# Recognizing a helical surface on a bacterial RNase III domain

The site posed a problem of mixed chemistry. Its helices presented aliphatic and aromatic side chains among arginines, glutamates and threonines, so a binder had to cover nonpolar surface while accommodating the charged and polar groups beside it. The target was a bacterial RNase III domain-containing protein, and the binder was a helical miniprotein of 94 residues. None of these binders was made or assayed; all structures and outcomes were computed.

Target sequence: MAEQELAWTGDAVLGLFARQHVLARLGRIDTPAFLELTSNGFLSCMGRPTRIEAEIGLVYNREGLAAAFSYIEARLLPTWRTQQSRRARQRSAR

Starting binder: SLEEEVEEEEAEEEEEAEGLSPEQRLNRSQNRGARLLRRYAEAHPGASAEDAFNSPAYKKFMAFRRKRFKDPEVLENLKTVYRTLGRAYVAAAQ

This is the structural model for those sequences.
């Protein structure tokens, strides 16, 4: 399957994960957090955005939704948490 | 060979790593491991995921990861990424 077709699927899977993650973490809808987690700017920290999405799509197609979510948690969230911690420290100005 | 390429890339990454943040080092390792497993699956159609994880190239790559990353949580995240992608790439090569 072509990279672009896999990324098409992966984009939807990432979007679902991000919406659920934002609701679980923040307890509310937060469009800025959702957009950032799914953004090309954020994904580019790990590689070409289309490739990252295609990897998610491939995992979903071959291993199912739970595996894809676990992959996103392992692959994306460490970088996401690091960036959120950096922003929190900057706001605290300690 | 894939094993020799792991050694060469590790030497190059070690020189480059001195200028990288911990976040960038992690992301480079995730990308390298993903590429190694994809290349293994392409070179060995019909191999199982366990064949890939037991391969000399993967074992050597992981030995370098254990030297480079001391935090057990980080190592566990890397292993999850690699094993998930490895299974997906091998399944796609069937």

The binder met the target through its second helix (E23, N27, Q30 and N31) and its fifth (T80 to A91). Each variant was built on, and compared with, the working design, the best one up to that point.

## N31H

With N31H in place, the binder was predicted to bind worse. Its N31, in helix 2, had hydrogen-bonded to the target's M46 backbone, R51 and R75. Histidine kept no lasting contact, and binder R38 came near the like charge of target R51. The ring probably could not reproduce the compact amide's bonding geometry.

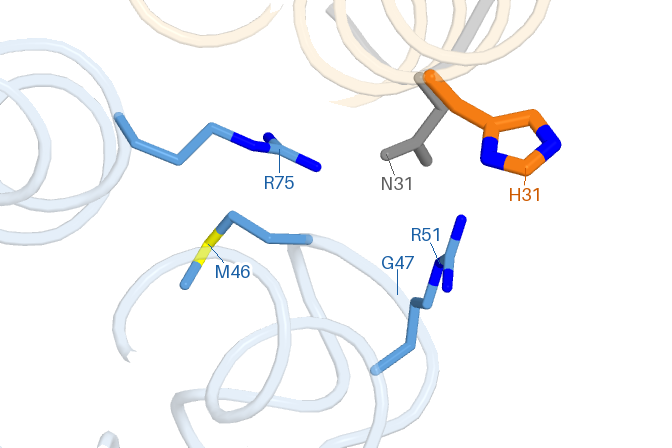
N31H beside target M46, G47, R51 and R75, with the old side chain gray, the new one orange and target residues blue. Throughout, dashed lines are the polar contacts of just the one model drawn; some don't hold up in repeat predictions, and the text doesn't count them.

## E23H

The E23H form was modelled as performing worse than the working design. Binder E23, in helix 2, had touched target T79, hydrogen-bonded to Q83 and formed a salt bridge with R86. Histidine merely rested against T82. New bonds from binder Q30 and N77 to the target's A74 backbone apparently did not compensate.

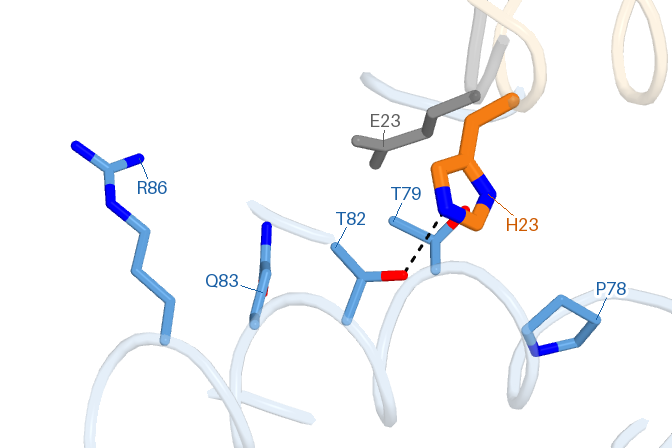
E23H with target P78, T79, T82, Q83 and R86.

## R87Q

The R87Q variant's predicted hold on the target was looser. Binder R87, in helix 5, had lain against target E63 in a salt bridge. Shorter and uncharged, glutamine only grazed that glutamate, suggesting that the ion pair mattered.

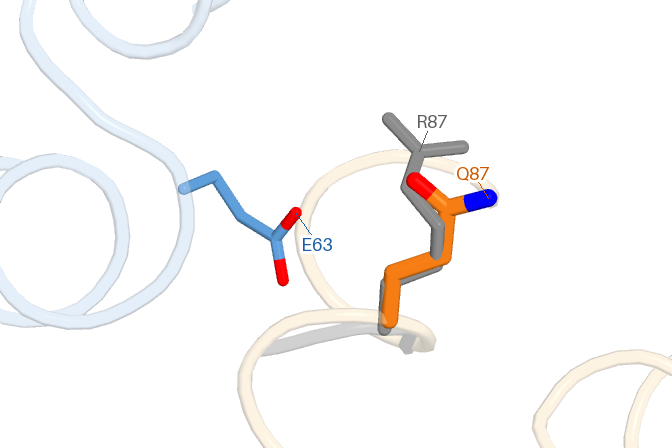
R87Q with target E63.

## E23Q

For E23Q, the computed verdict was little difference. Glutamine gave up the links to target Q83 and R86 but lay along P78, T79 and T82, hydrogen-bonding to both threonines. The A74 backbone bonds seen with histidine also reappeared. The threonine bonds, which histidine lacked, may have offset the lost salt bridge. The working design retained E23.

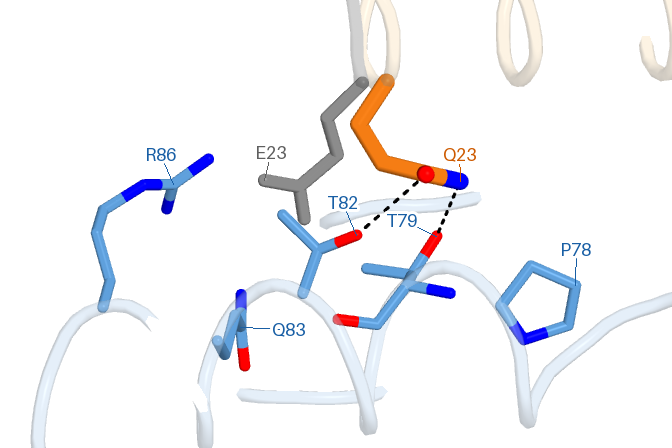
E23Q with target P78, T79, T82, Q83 and R86.

## A92E

The A92E variant was predicted to bind more tightly and became the working design. Alanine, near the end of binder helix 5, had scarcely reached target L58 and R62. Glutamate lay against L58, formed a salt bridge with R62 and hydrogen-bonded to the M1 backbone. Its methylenes and terminal carboxylate seemed well matched to a leucine flanked by an arginine.

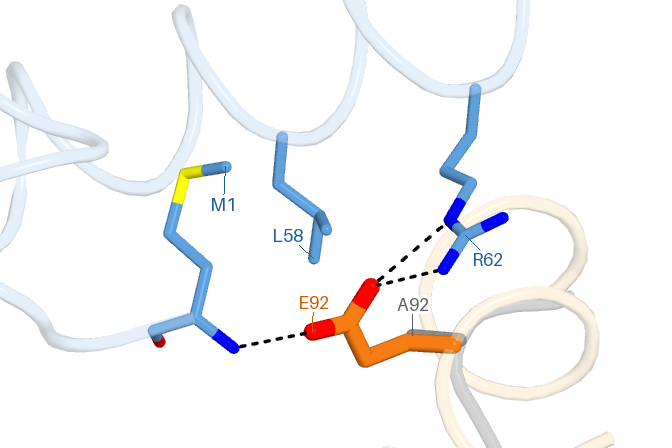
A92E with target M1, L58 and R62.

## Q30E

Q30E, in helix 2, had a neutral influence on modelled binding and was not kept. The binder's glutamine had leaned on target R75 and hydrogen-bonded to it; glutamate stayed against it and formed a salt bridge. The added cost of desolvating a charge may have cancelled the attraction.

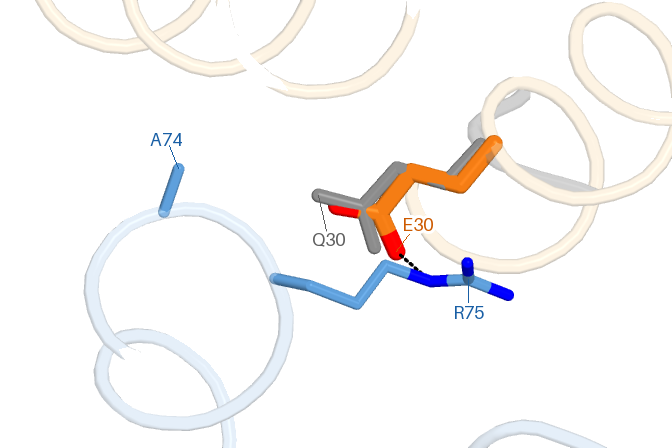
Q30E with target A74 and R75.

## T84H

With T84H, the binder was expected to bind about as well as before. Threonine, in helix 5, had touched target V59 and Y71. Histidine kept those contacts, reached A67 and hydrogen-bonded to S70, while binder N27 gained a bond to target R75. The contacts did not explain the absence of a gain, and T84 stayed.

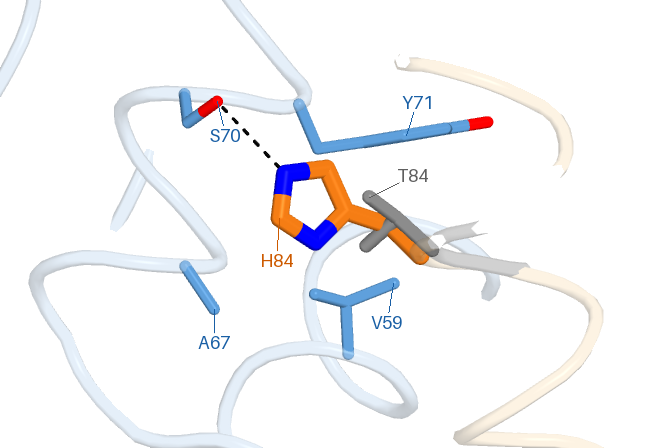
T84H with target V59, A67, S70 and Y71.

## R87Q/E92Y

The R87Q/E92Y form performed far worse in the predictions. Helix 5 lost its salt bridges to target E63 and R62, although Y92 still bonded to the M1 backbone and touched M1, L58 and R62. Binder N31 also lost its bond to target R51, which binder R38 now approached. This variant could not apportion the loss between the substitutions.

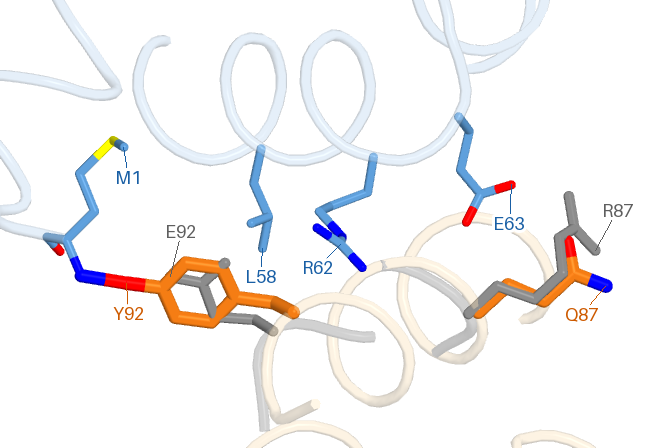
R87Q/E92Y with target M1, L58, R62 and E63.

## E23K

The modelled hold of the E23K variant was far looser. Lysine kept contact with target T79 but lost T82 and Q83, and it placed a positive charge near R86, where glutamate had formed a salt bridge. Turning attraction into repulsion probably explained why it fared so much worse than neutral glutamine.

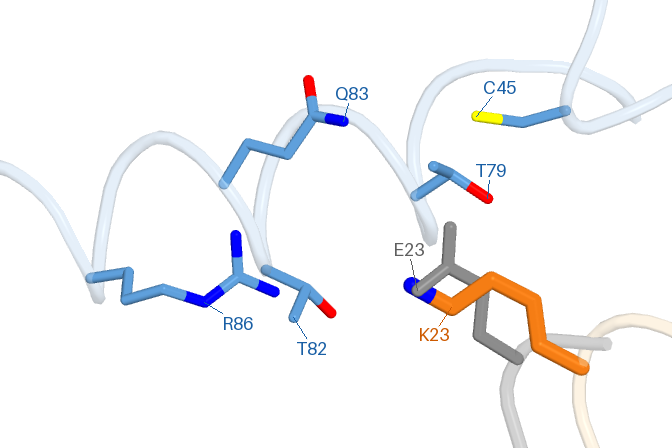
E23K with target C45, T79, T82, Q83 and R86.

## L85F

For L85F, the computed verdict was far worse. Leucine, in binder helix 5, had fitted against target E55 and Y71. With phenylalanine, the complex could not be placed reliably, so its contacts were unknown. A rigid ring may have been too bulky for the space.

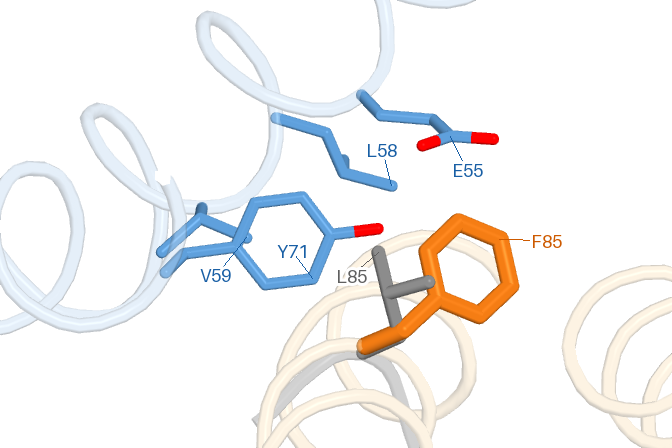
L85F with target E55, L58, V59 and Y71.

## E23D

The E23D variant was predicted to bind about as tightly as the working design and was not adopted. Aspartate lost target T79 and Q83 but kept the T82 contact and the R86 salt bridge. Retaining the charge pair apparently allowed a shorter side chain to serve.

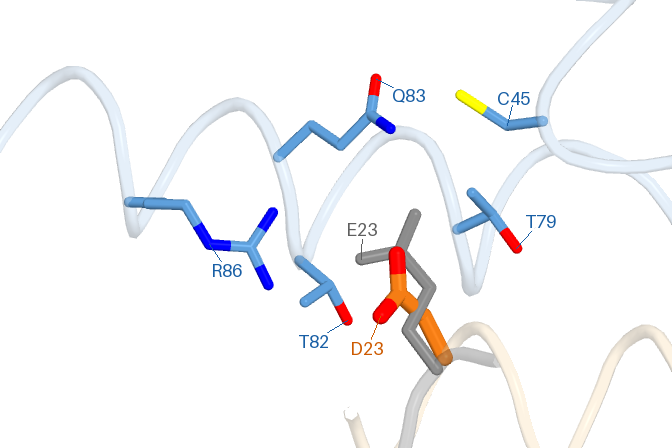
E23D with target C45, T79, T82, Q83 and R86.

## N27R/R87D

Together, N27R/R87D strongly disfavored predicted binding, and no dependable binding arrangement emerged. Binder N27 had touched target M46 and hydrogen-bonded to T79 and the C45 backbone, while R87 had paired with E63. Arginine might have crowded the first site, and aspartate might have repelled E63, but their effects were not separated.

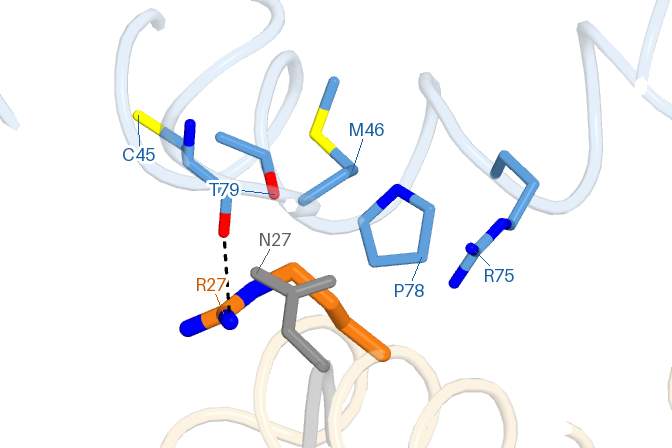
N27R with target C45, M46, R75, P78 and T79.

## A88K/E92Q

With A88K/E92Q, the binder was expected to bind far worse, and its position on the target was uncertain. Binder A88 had nestled against target L58 and V59, a nonpolar spot that seemed ill suited to a long, charged lysine. Glutamine at 92 also removed the charge that paired with target R62. Either change could have contributed.

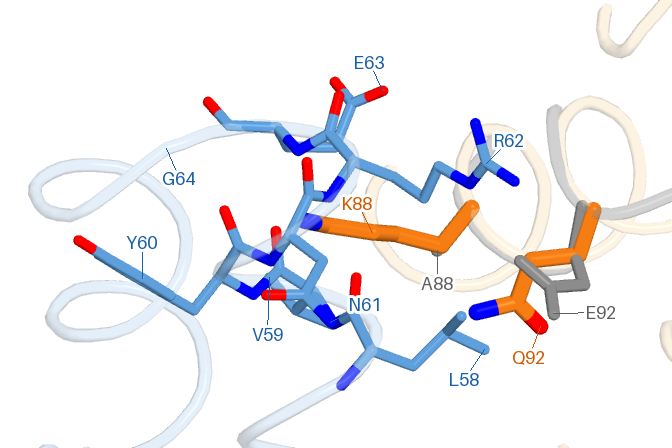
A88K/E92Q laid onto the earlier design's pose, with target L58, V59, Y60, N61, R62, E63 and G64.

## E92Y

The E92Y form was computed to perform far worse than the working design. Tyrosine preserved the target M1 backbone bond and touched M1 and L58, but the R62 salt bridge disappeared. Again, target R51 lost its bond from binder N31 and had binder R38 nearby. This substitution thus sufficed for a large loss without R87Q, suggesting that aromatic bulk could not replace the carboxylate.

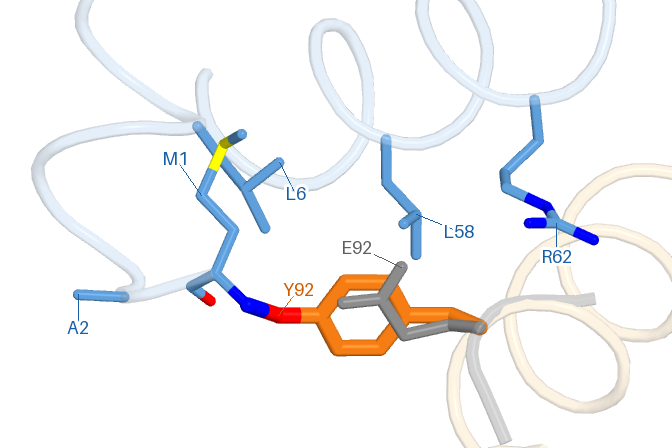
E92Y with target M1, A2, L6, L58 and R62.

## Y89F/E92Y

The predicted hold of Y89F/E92Y was far looser. In helix 5, phenylalanine at 89 touched target L58 just as tyrosine had. Y92 again lacked the R62 salt bridge, and binder A91 lost contact with that arginine. Since E92Y alone caused a large loss, the result said little about Y89F.

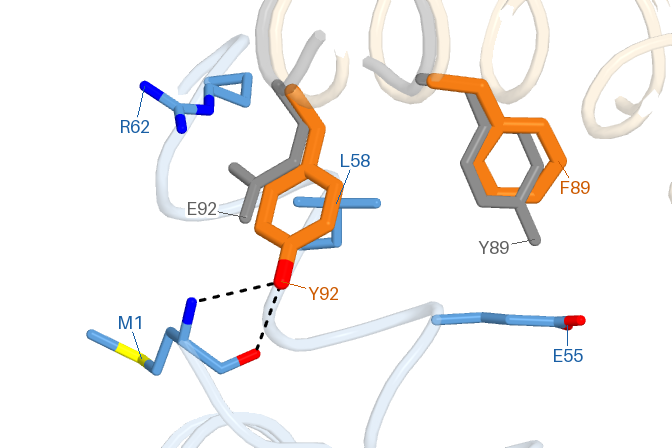
Y89F/E92Y with target M1, E55, L58 and R62.

## Y40F/V81F

For Y40F/V81F, the computed verdict was better, and both substitutions entered the working design. Binder position 40, in helix 2, had no persistent target contact before or after. In helix 5, V81 had touched target Y71, A74 and R75; phenylalanine lay against Y71 and R75, both plausible partners for an aromatic ring.

Contacts along helix 2 shifted too. Binder L26 reached target P78, and N27 exchanged its C45 backbone bond for bonds to the M46 backbone and R75. Binder Q30 and N31 lost their bonds to target R75 and R51, respectively. Neither substitution was tried alone, so the gain belonged to the pair.

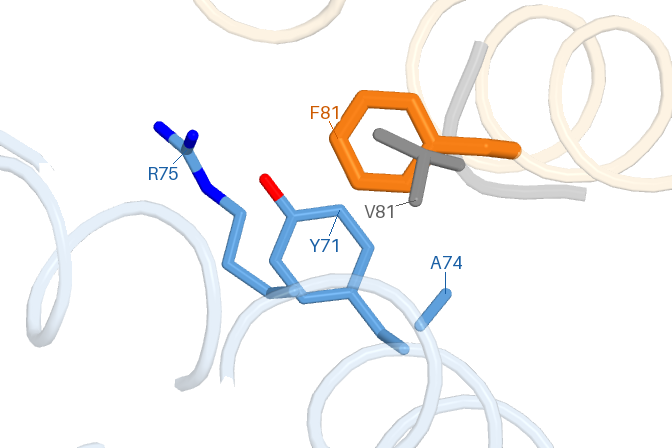
V81F with target Y71, A74 and R75.

## E14A/E23S

E14A/E23S had a neutral influence on modelled binding and was not carried forward. Binder position 14, in helix 1, made no lasting target contact as either residue. Serine at 23 lost the salt bridge to target R86 but kept glutamate's P78 contact and T82 hydrogen bond, while binder N27 lost its bond to target R75. As with glutamine, bonding to threonine may have sufficed, though E23S was not isolated.

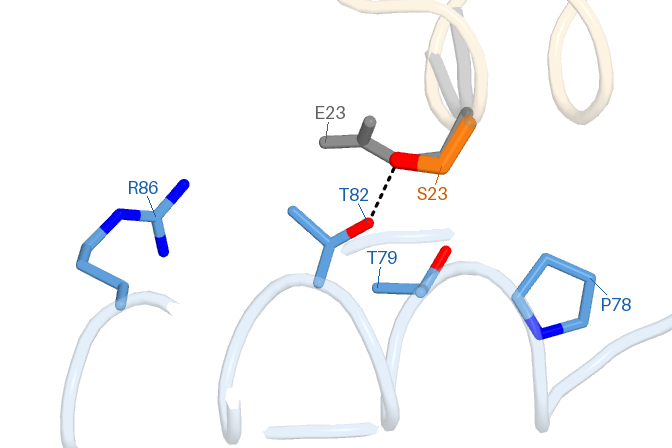
E23S with target P78, T79, T82 and R86.

## What the target asked of a binder

The best design overall carried Y40F/V81F/A92E. It was predicted to bind far better than the starting binder, with a confidently modelled interface.

Final binder: SLEEEVEEEEAEEEEEAEGLSPEQRLNRSQNRGARLLRRFAEAHPGASAEDAFNSPAYKKFMAFRRKRFKDPEVLENLKTFYRTLGRAYVAEAQ

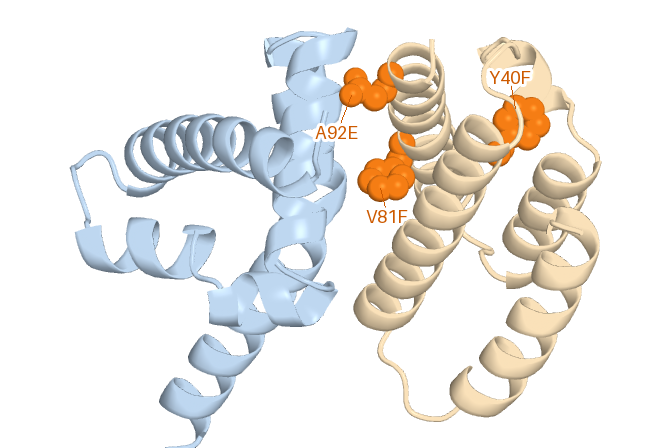
The final complex, with the target pale blue, the binder pale orange and side chains that differ from the start as orange spheres.

On binder helix 5, the predictions favored complementary charges beside a nonpolar patch: arginine at 87 for target E63 and glutamate at 92 for target R62. Within the patch, they favored retaining leucine at 85 against target Y71 and, less certainly, a small alanine at 88 against L58 and V59. Phenylalanine at 81 was favored in combination with F40, while position 84 accepted threonine or histidine.

On helix 2, they favored asparagine at 31 for the target's M46 backbone and R75. N27 served the same partners, although it was never varied alone. Position 30 accepted an amide or an acid. Position 23 appeared to need either an acid for target R86 or a neutral polar group able to bond to T82.

The predictions argued most strongly against lysine at binder position 23, phenylalanine at 85, tyrosine at 92, and the combinations N27R/R87D and A88K/E92Q. Histidine at 23 or 31 and glutamine at 87 were also disfavored.